Interviewer: How does a binder grip a surface where greasy side chains lie among acidic ones?

Designer: That is the problem at this site on a DUF2283 domain-containing protein. Covering nonpolar groups generally helps, but a carboxylate stripped of water needs a new partner. All the complexes we discuss are computer models, and the binding outcomes are predicted from them, not measured.

Interviewer: The target sequence is: MVVFMKIEYSQDADVLIIRLRDDEVVDSVDLGEGVIAHLNEKGEVVEIEILDASKSVDFRELVLRIPSGVVA

The starting binder, a nanobody, is: QVQLQESGGGLVQAGGSLRLSCAASGQTLHDYNMGWFRQAPGKEREFVALIRGRTGYTYYADSVQGRFTISRDNAETTVYLQMNSLKPEDTAVYYCAAYGGSGYFSPDNKDYWGQGTQVTVSS

Here is the predicted structure of the unmutated complex.
Amino acid sequence: MVVFMKIEYSQDADVLIIRLRDDEVVDSVDLGEGVIAHLNEKGEVVEIEILDASKSVDFRELVLRIPSGVVA
Amino acid sequence: QVQLQESGGGLVQAGGSLRLSCAASGQTLHDYNMGWFRQAPGKEREFVALIRGRTGYTYYADSVQGRFTISRDNAETTVYLQMNSLKPEDTAVYYCAAYGGSGYFSPDNKDYWGQGTQVTVSS
């Protein structure tokens, strides 16, 4: 089974990875403030990487809101 | 299952240069970020530089920008850190890492770290 979305935090490296697609990365764009977007051949975002994540992301709570009808 | 081994550390005078190497063995790291981190005594480990897979995208911490260069051989089994204009503040244990795993070919989304190599910059 293929996981289409993963959120992974490396505590040792303090890096947050948000993987949106199972595809090959061929390009990258620096979004600033330690945020890097990794793109496939079509220019779609495969992965977002956040460096020094504990300094820019509030980890106190993860809230996921999935609108009615998206999973149906 | 990936083993990383650092080499090239040592004692160097301020203003000098060192080149660190990190050899990977065991398997392919296609989508992993390969990078260098360092830890001085009594301080938290900090990011230094990364190079992404086959794209060759590089990114550096502000403290080393313009002085350090990360690179990788064509076989993607060895990552280098060229350190120029070294300062006493660069003194630390330097760790090589493969992190941010791809997941395409393996369910193992584990970060891999070397044992570290000591860099000491004397004034």

Numbering runs sequentially along each chain, without an antibody scheme. What does K110L do in the binder's CDR3 loop?

Designer: Lys110 has no assignable contacts, because the starting design cannot be placed reliably on the target. The candidate is predicted to bind worse. Its placement is also uncertain, so contacts offer no explanation, and lysine stays.

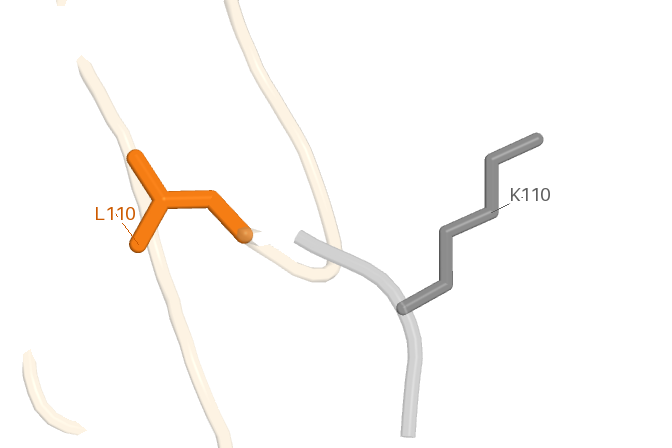
K110L, with the old binder laid onto the new pose, the old side chain gray and the new orange; target residues, blue elsewhere, are too distant to draw. Dashes in these pictures mark polar contacts in a single prediction; the text follows the consensus of the predictions, so the two can differ.

Interviewer: And D111N, next door?

Designer: Asp111 likewise has no defined partners. This candidate is predicted to bind better and becomes the running best. Asn111 hydrogen-bonds to target Ser10 and Asp12 and rests against the latter. The neutral amide probably removes repulsion between two carboxylates while supplying a hydrogen-bond donor.

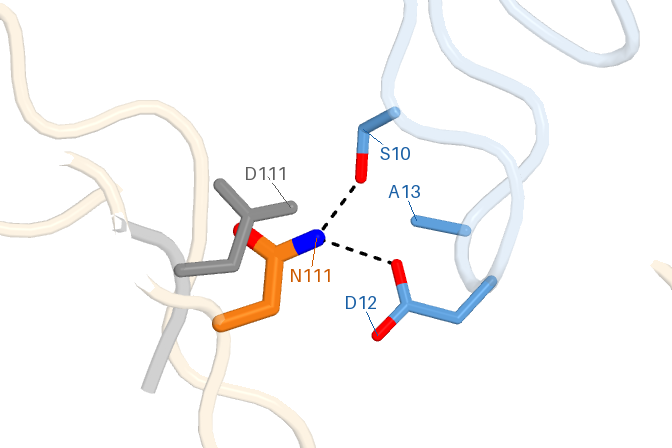
D111N with target Ser10, Asp12 and Ala13.

Interviewer: With Asn111 carried forward, what about Y57I in CDR2?

Designer: Tyr57 lies against target Ser28 and Ile36. The calculation strongly disfavors isoleucine, and no dependable binding arrangement remains. A branched chain may be unable to cover these strands as a flat ring does.

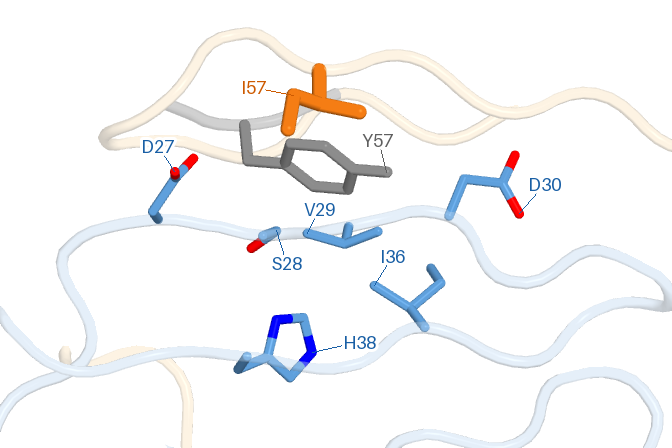
Y57I with target Ser28, Asp30 and Ile36.

Interviewer: How does L50R fare in the same loop?

Designer: Leu50 touches target Leu51. With arginine, the nanobody is predicted to bind far more weakly. Its position becomes uncertain, plausibly because a long, charged side chain suits that nonpolar contact poorly.

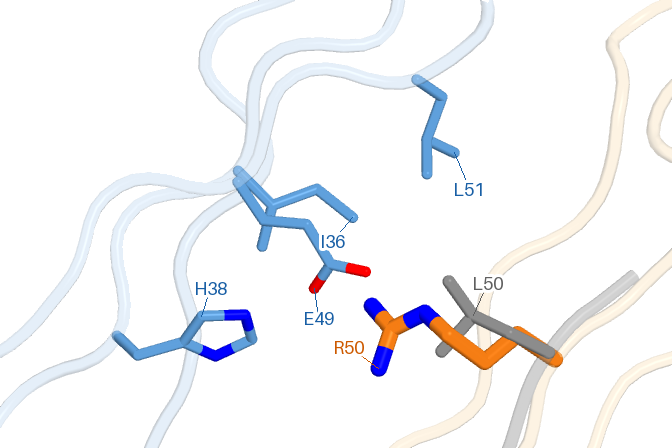
L50R beside target Ile36, Glu49 and Leu51.

Interviewer: What happens with Y57T?

Designer: It replaces the ring that meets target Ser28 and Ile36, and is predicted to bind much worse. No reliable complex emerges. Threonine offers a hydroxyl, but that apparently cannot stand in for the ring.

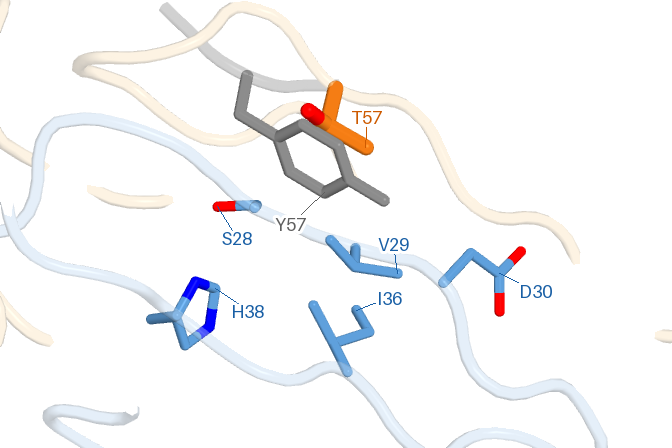
Y57T near target Ser28, Asp30 and Ile36.

Interviewer: And Y59L, further along CDR2?

Designer: Tyr59 contacts target Asp30, Gly34, Ile36 and Leu51, and hydrogen-bonds to the Gly34 backbone. Leucine is heavily disfavored by the calculation, leaving the binder without a settled position. Hydrophobicity alone seems no substitute for tyrosine's reach and polar tip.

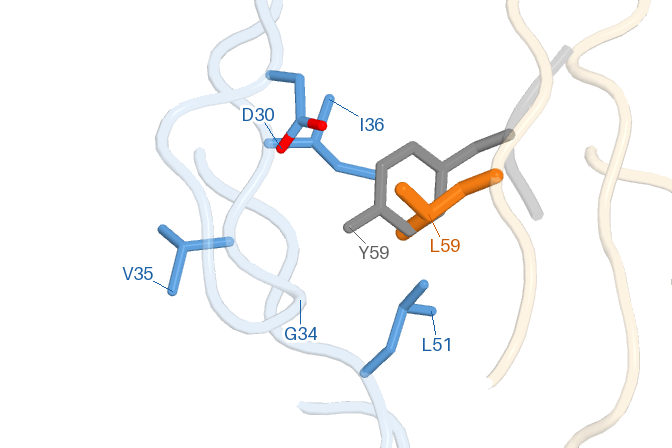
Y59L with target Asp30, Gly34, Ile36 and Leu51.

Interviewer: What does L50D do?

Designer: The leucine against target Leu51 becomes an acid, and the candidate is predicted to bind far worse. Its contacts are unresolved. Aspartate would bring charge to a greasy spot and might also repel target Glu49.

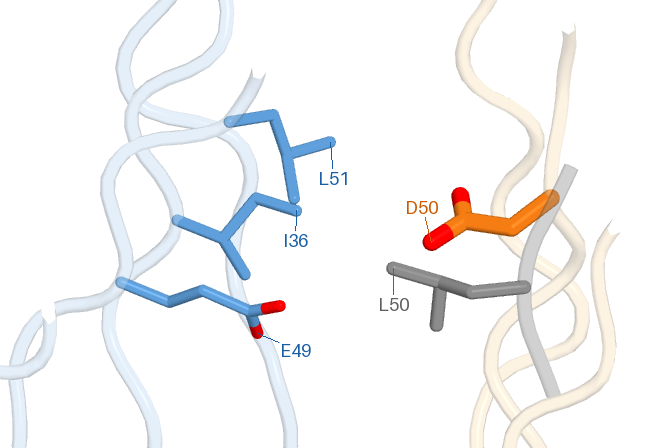
L50D near target Ile36, Glu49 and Leu51.

Interviewer: How about Y57R?

Designer: Arginine replaces the tyrosine over target Ser28 and Ile36. Predicted binding is much weaker, with no trustworthy placement. A positive charge apparently does not make up for the ring, even on an acidic target.

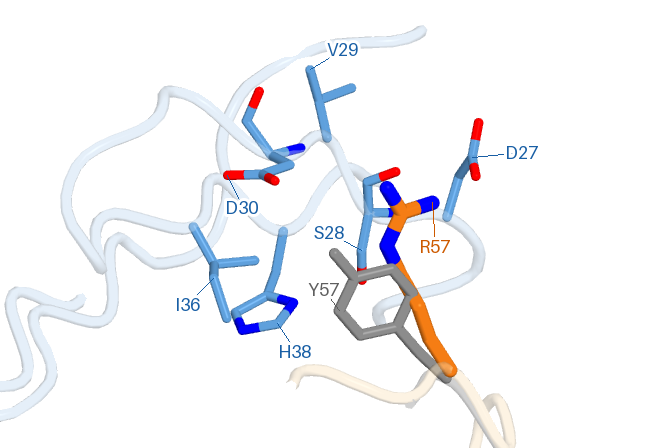
Y57R laid onto the earlier design's pose, with target Asp27, Ser28, Asp30 and Ile36.

Interviewer: Back in CDR3, what about Y99N?

Designer: Tyr99 leans on target Val15 and hydrogen-bonds to target Glu49. The calculation strongly disfavors the mutation and gives no clear binding mode. Asparagine can donate hydrogen bonds, but is probably too short to serve both partners.

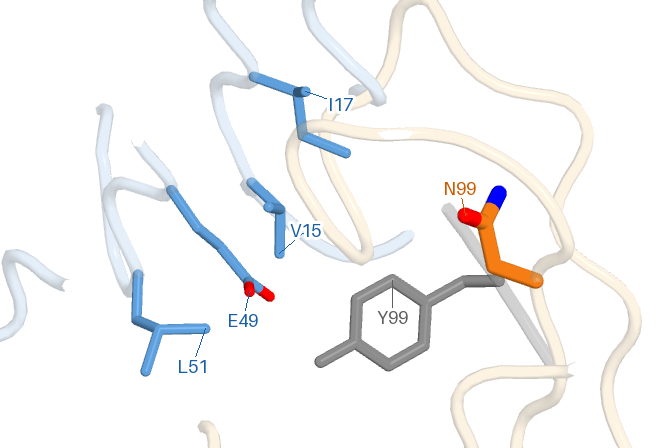
Y99N laid onto the earlier design's pose, with target Val15, Ile17, Glu49 and Leu51.

Interviewer: And Y99F?

Designer: This keeps the ring that touches target Val15 and removes the hydroxyl available to target Glu49. It is predicted to bind far more weakly, and the complex becomes uncertain. Since only the hydroxyl differs, that hydrogen bond looks important.

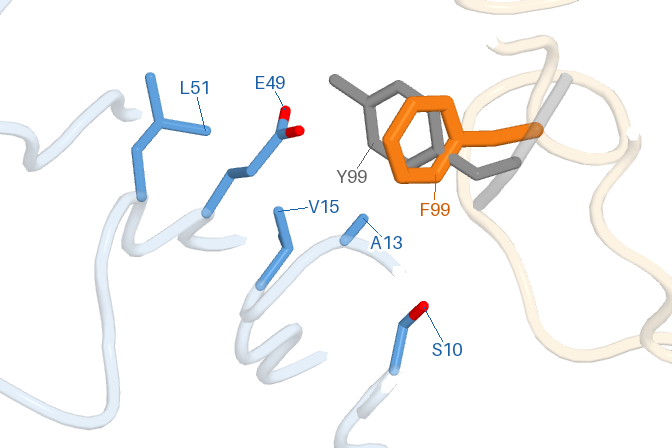
Y99F with target Val15, Glu49 and Leu51.

Interviewer: What comes of Y59G?

Designer: It removes the side chain spanning target Asp30, Gly34, Ile36 and Leu51. The candidate is predicted to bind much worse and cannot be positioned reliably. Lost contact surface and a looser backbone could both contribute.

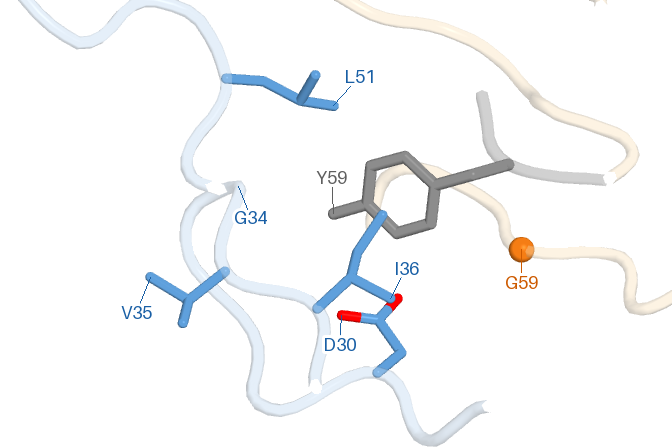
Y59G beside target Asp30, Gly34, Ile36 and Leu51.

Interviewer: How does L50F compare?

Designer: Leu50 meets target Leu51 in the running best, which still carries only D111N. Phenylalanine is favored by the calculation and is kept. It reaches target Ile36 and Glu49 as well as Leu51. Binder Asn33 gains a hydrogen bond to target Glu49, and binder Tyr99 now touches target Leu51, although binder Phe47 loses a backbone hydrogen bond to target Asp52. The larger nonpolar side chain probably fills this space more fully.

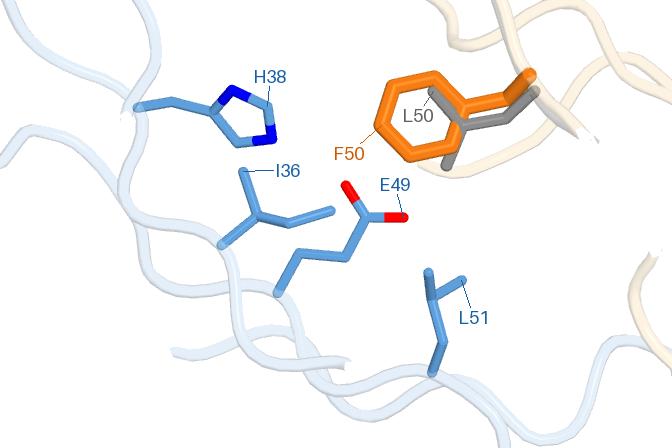
L50F with target Ile36, His38, Glu49 and Leu51.

Interviewer: With Phe50 and Asn111 in place, what does Y57R do?

Designer: Tyr57 still sits against target Ser28 and Ile36. Arginine is again predicted to bind far worse, without a dependable orientation. Phe50 does not seem to relieve the need for a ring here.

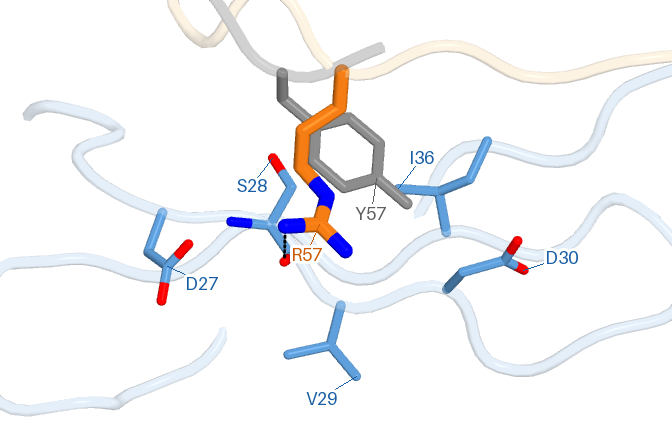
Y57R near target Asp27, Ser28, Asp30 and Ile36.

Interviewer: What about G100L in CDR3?

Designer: Gly100 only grazes target Glu47. The calculation disfavors leucine by a wide margin. Leu100 finds no lasting partner, and the binder shifts: its Asn33 loses the bond to target Glu49, and its Tyr99 leaves target Val15 and Leu51. Glycine's small size or backbone freedom may let the loop seat its neighbor.

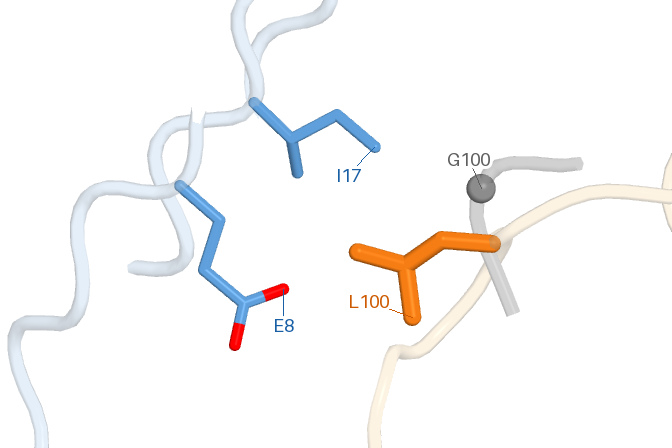
G100L with target Glu8 and Ile17.

Interviewer: And Y57I on this background?

Designer: The ring over target Ser28 and Ile36 again gives way to a branched chain. Much weaker binding is predicted, with no clear placement. That suggests shape matters here beyond simple greasiness.

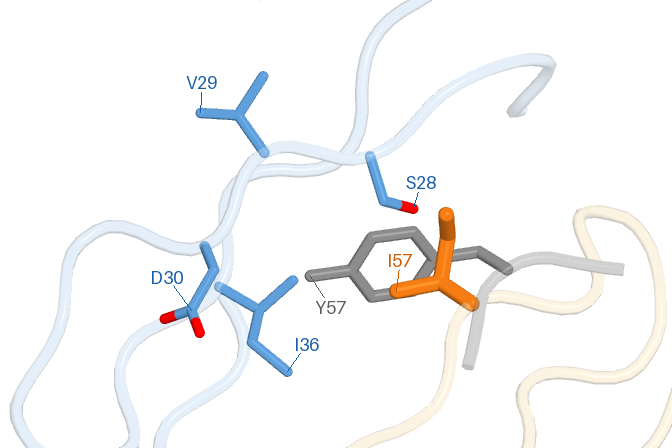
Y57I beside target Ser28, Val29, Asp30 and Ile36.

Interviewer: What is the result for Y59W?

Designer: Tyr59 covers target Asp30, Gly34, Ile36 and Leu51 and bonds to the Gly34 backbone. Tryptophan is predicted to bind worse, so tyrosine stays. Of those partners, Trp59 keeps only Ile36 and Leu51. Binder Phe47 gains contact with target Val15, while binder Tyr99 loses target Leu51. The bulkier ring seems to preserve the nonpolar role but fit the rest less well.

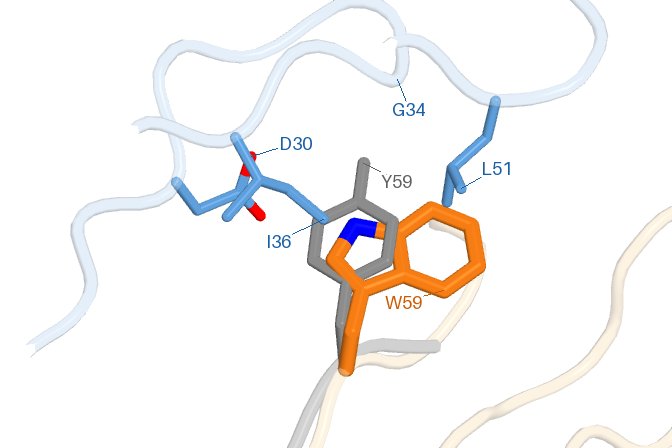
Y59W with target Asp30, Gly34, Ile36 and Leu51.

Interviewer: How does Y99F fare alongside Phe50?

Designer: Tyr99 now touches target Ala13, Val15 and Leu51, and still bonds to target Glu49. Phenylalanine is strongly disfavored by the calculation, and no reliable arrangement survives. Even with broader nonpolar contact, the hydroxyl appears necessary.

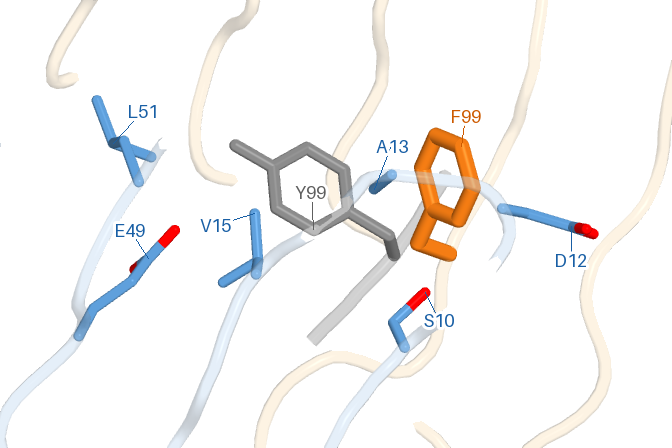
Y99F near target Ala13, Val15, Glu49 and Leu51.

Interviewer: What about T55M in CDR2?

Designer: Thr55 rests against target Val25 and Val26. The candidate is predicted to bind more tightly and becomes the running best. Met55 touches target Val26 and Asp27, and the backbones of binder Met55 and Arg54 both hydrogen-bond with that of Val26. Binder Asp31 also bonds to the target's Val25 backbone. Meanwhile, binder Phe50 trades target Leu51 for His38, and binder Tyr59 loses its contact and bond with target Gly34. Methionine may help the loop settle along the target strand, with backbone pairing outweighing those losses.

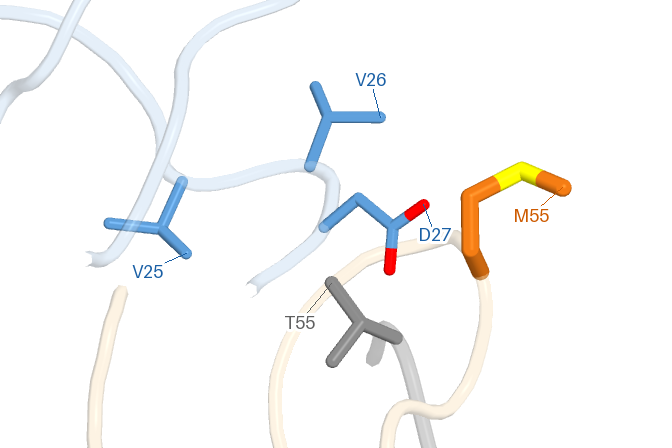
T55M with target Val25, Val26 and Asp27.

Interviewer: With Met55 added, what does Y57F do?

Designer: Here Tyr57 touches target Ser28 and hydrogen-bonds to the target's Asp30 backbone. The candidate is predicted to bind about equally well, and the running best keeps tyrosine. Phe57 lacks that bond but lies against target Ser28, Asp30 and Ile36. Taken with isoleucine, threonine and arginine, this suggests the aromatic ring matters more than its hydroxyl.

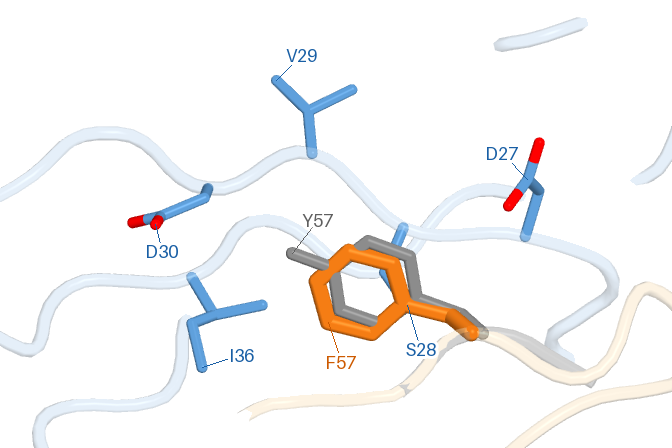
Y57F with target Ser28, Asp30 and Ile36.

Interviewer: Which design is best overall?

Designer: The one carrying D111N, L50F and T55M. It is predicted to bind far better than the start, with a confidently modeled interface.

Its sequence is: QVQLQESGGGLVQAGGSLRLSCAASGQTLHDYNMGWFRQAPGKEREFVAFIRGRMGYTYYADSVQGRFTISRDNAETTVYLQMNSLKPEDTAVYYCAAYGGSGYFSPDNKNYWGQGTQVTVSS

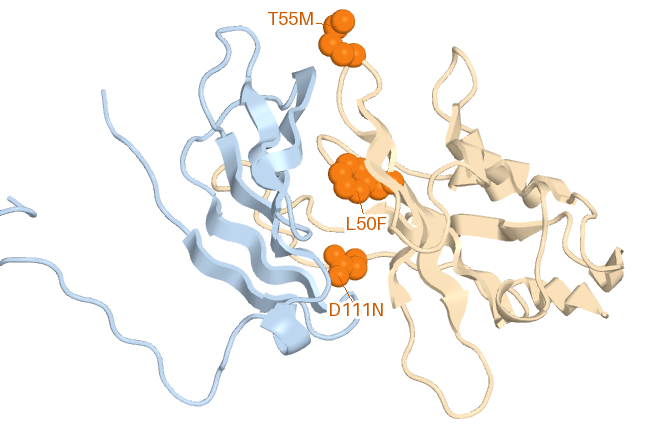
The whole final complex, with the target pale blue, the binder pale orange and the side chains that differ from the start as orange spheres.

Interviewer: So what does this target want from a binder?

Designer: The predictions favor aromatic rings across its strands: binder Phe50 on target Ile36 and His38, tyrosine or phenylalanine at 57 on target Ser28, and Tyr59 on target Asp30, Ile36 and Leu51. At 99 they favor tyrosine specifically, covering target Ala13 and Val15 while bonding to Glu49. They also favor a neutral amide at 111 beside target Ser10 and Asp12, and methionine at 55, where the backbone pairs with target Val26.

In the model, binder Arg52 forms a salt bridge with target Glu47, and binder Arg54 with target Glu24 and Glu41, though no mutation tests their value. The predictions argue against either charge at binder position 50, nonaromatic replacements at 57 or 59, tryptophan at 59, losing the hydroxyl at 99, leucine in place of Gly100, and an acid at 111 facing the target's own.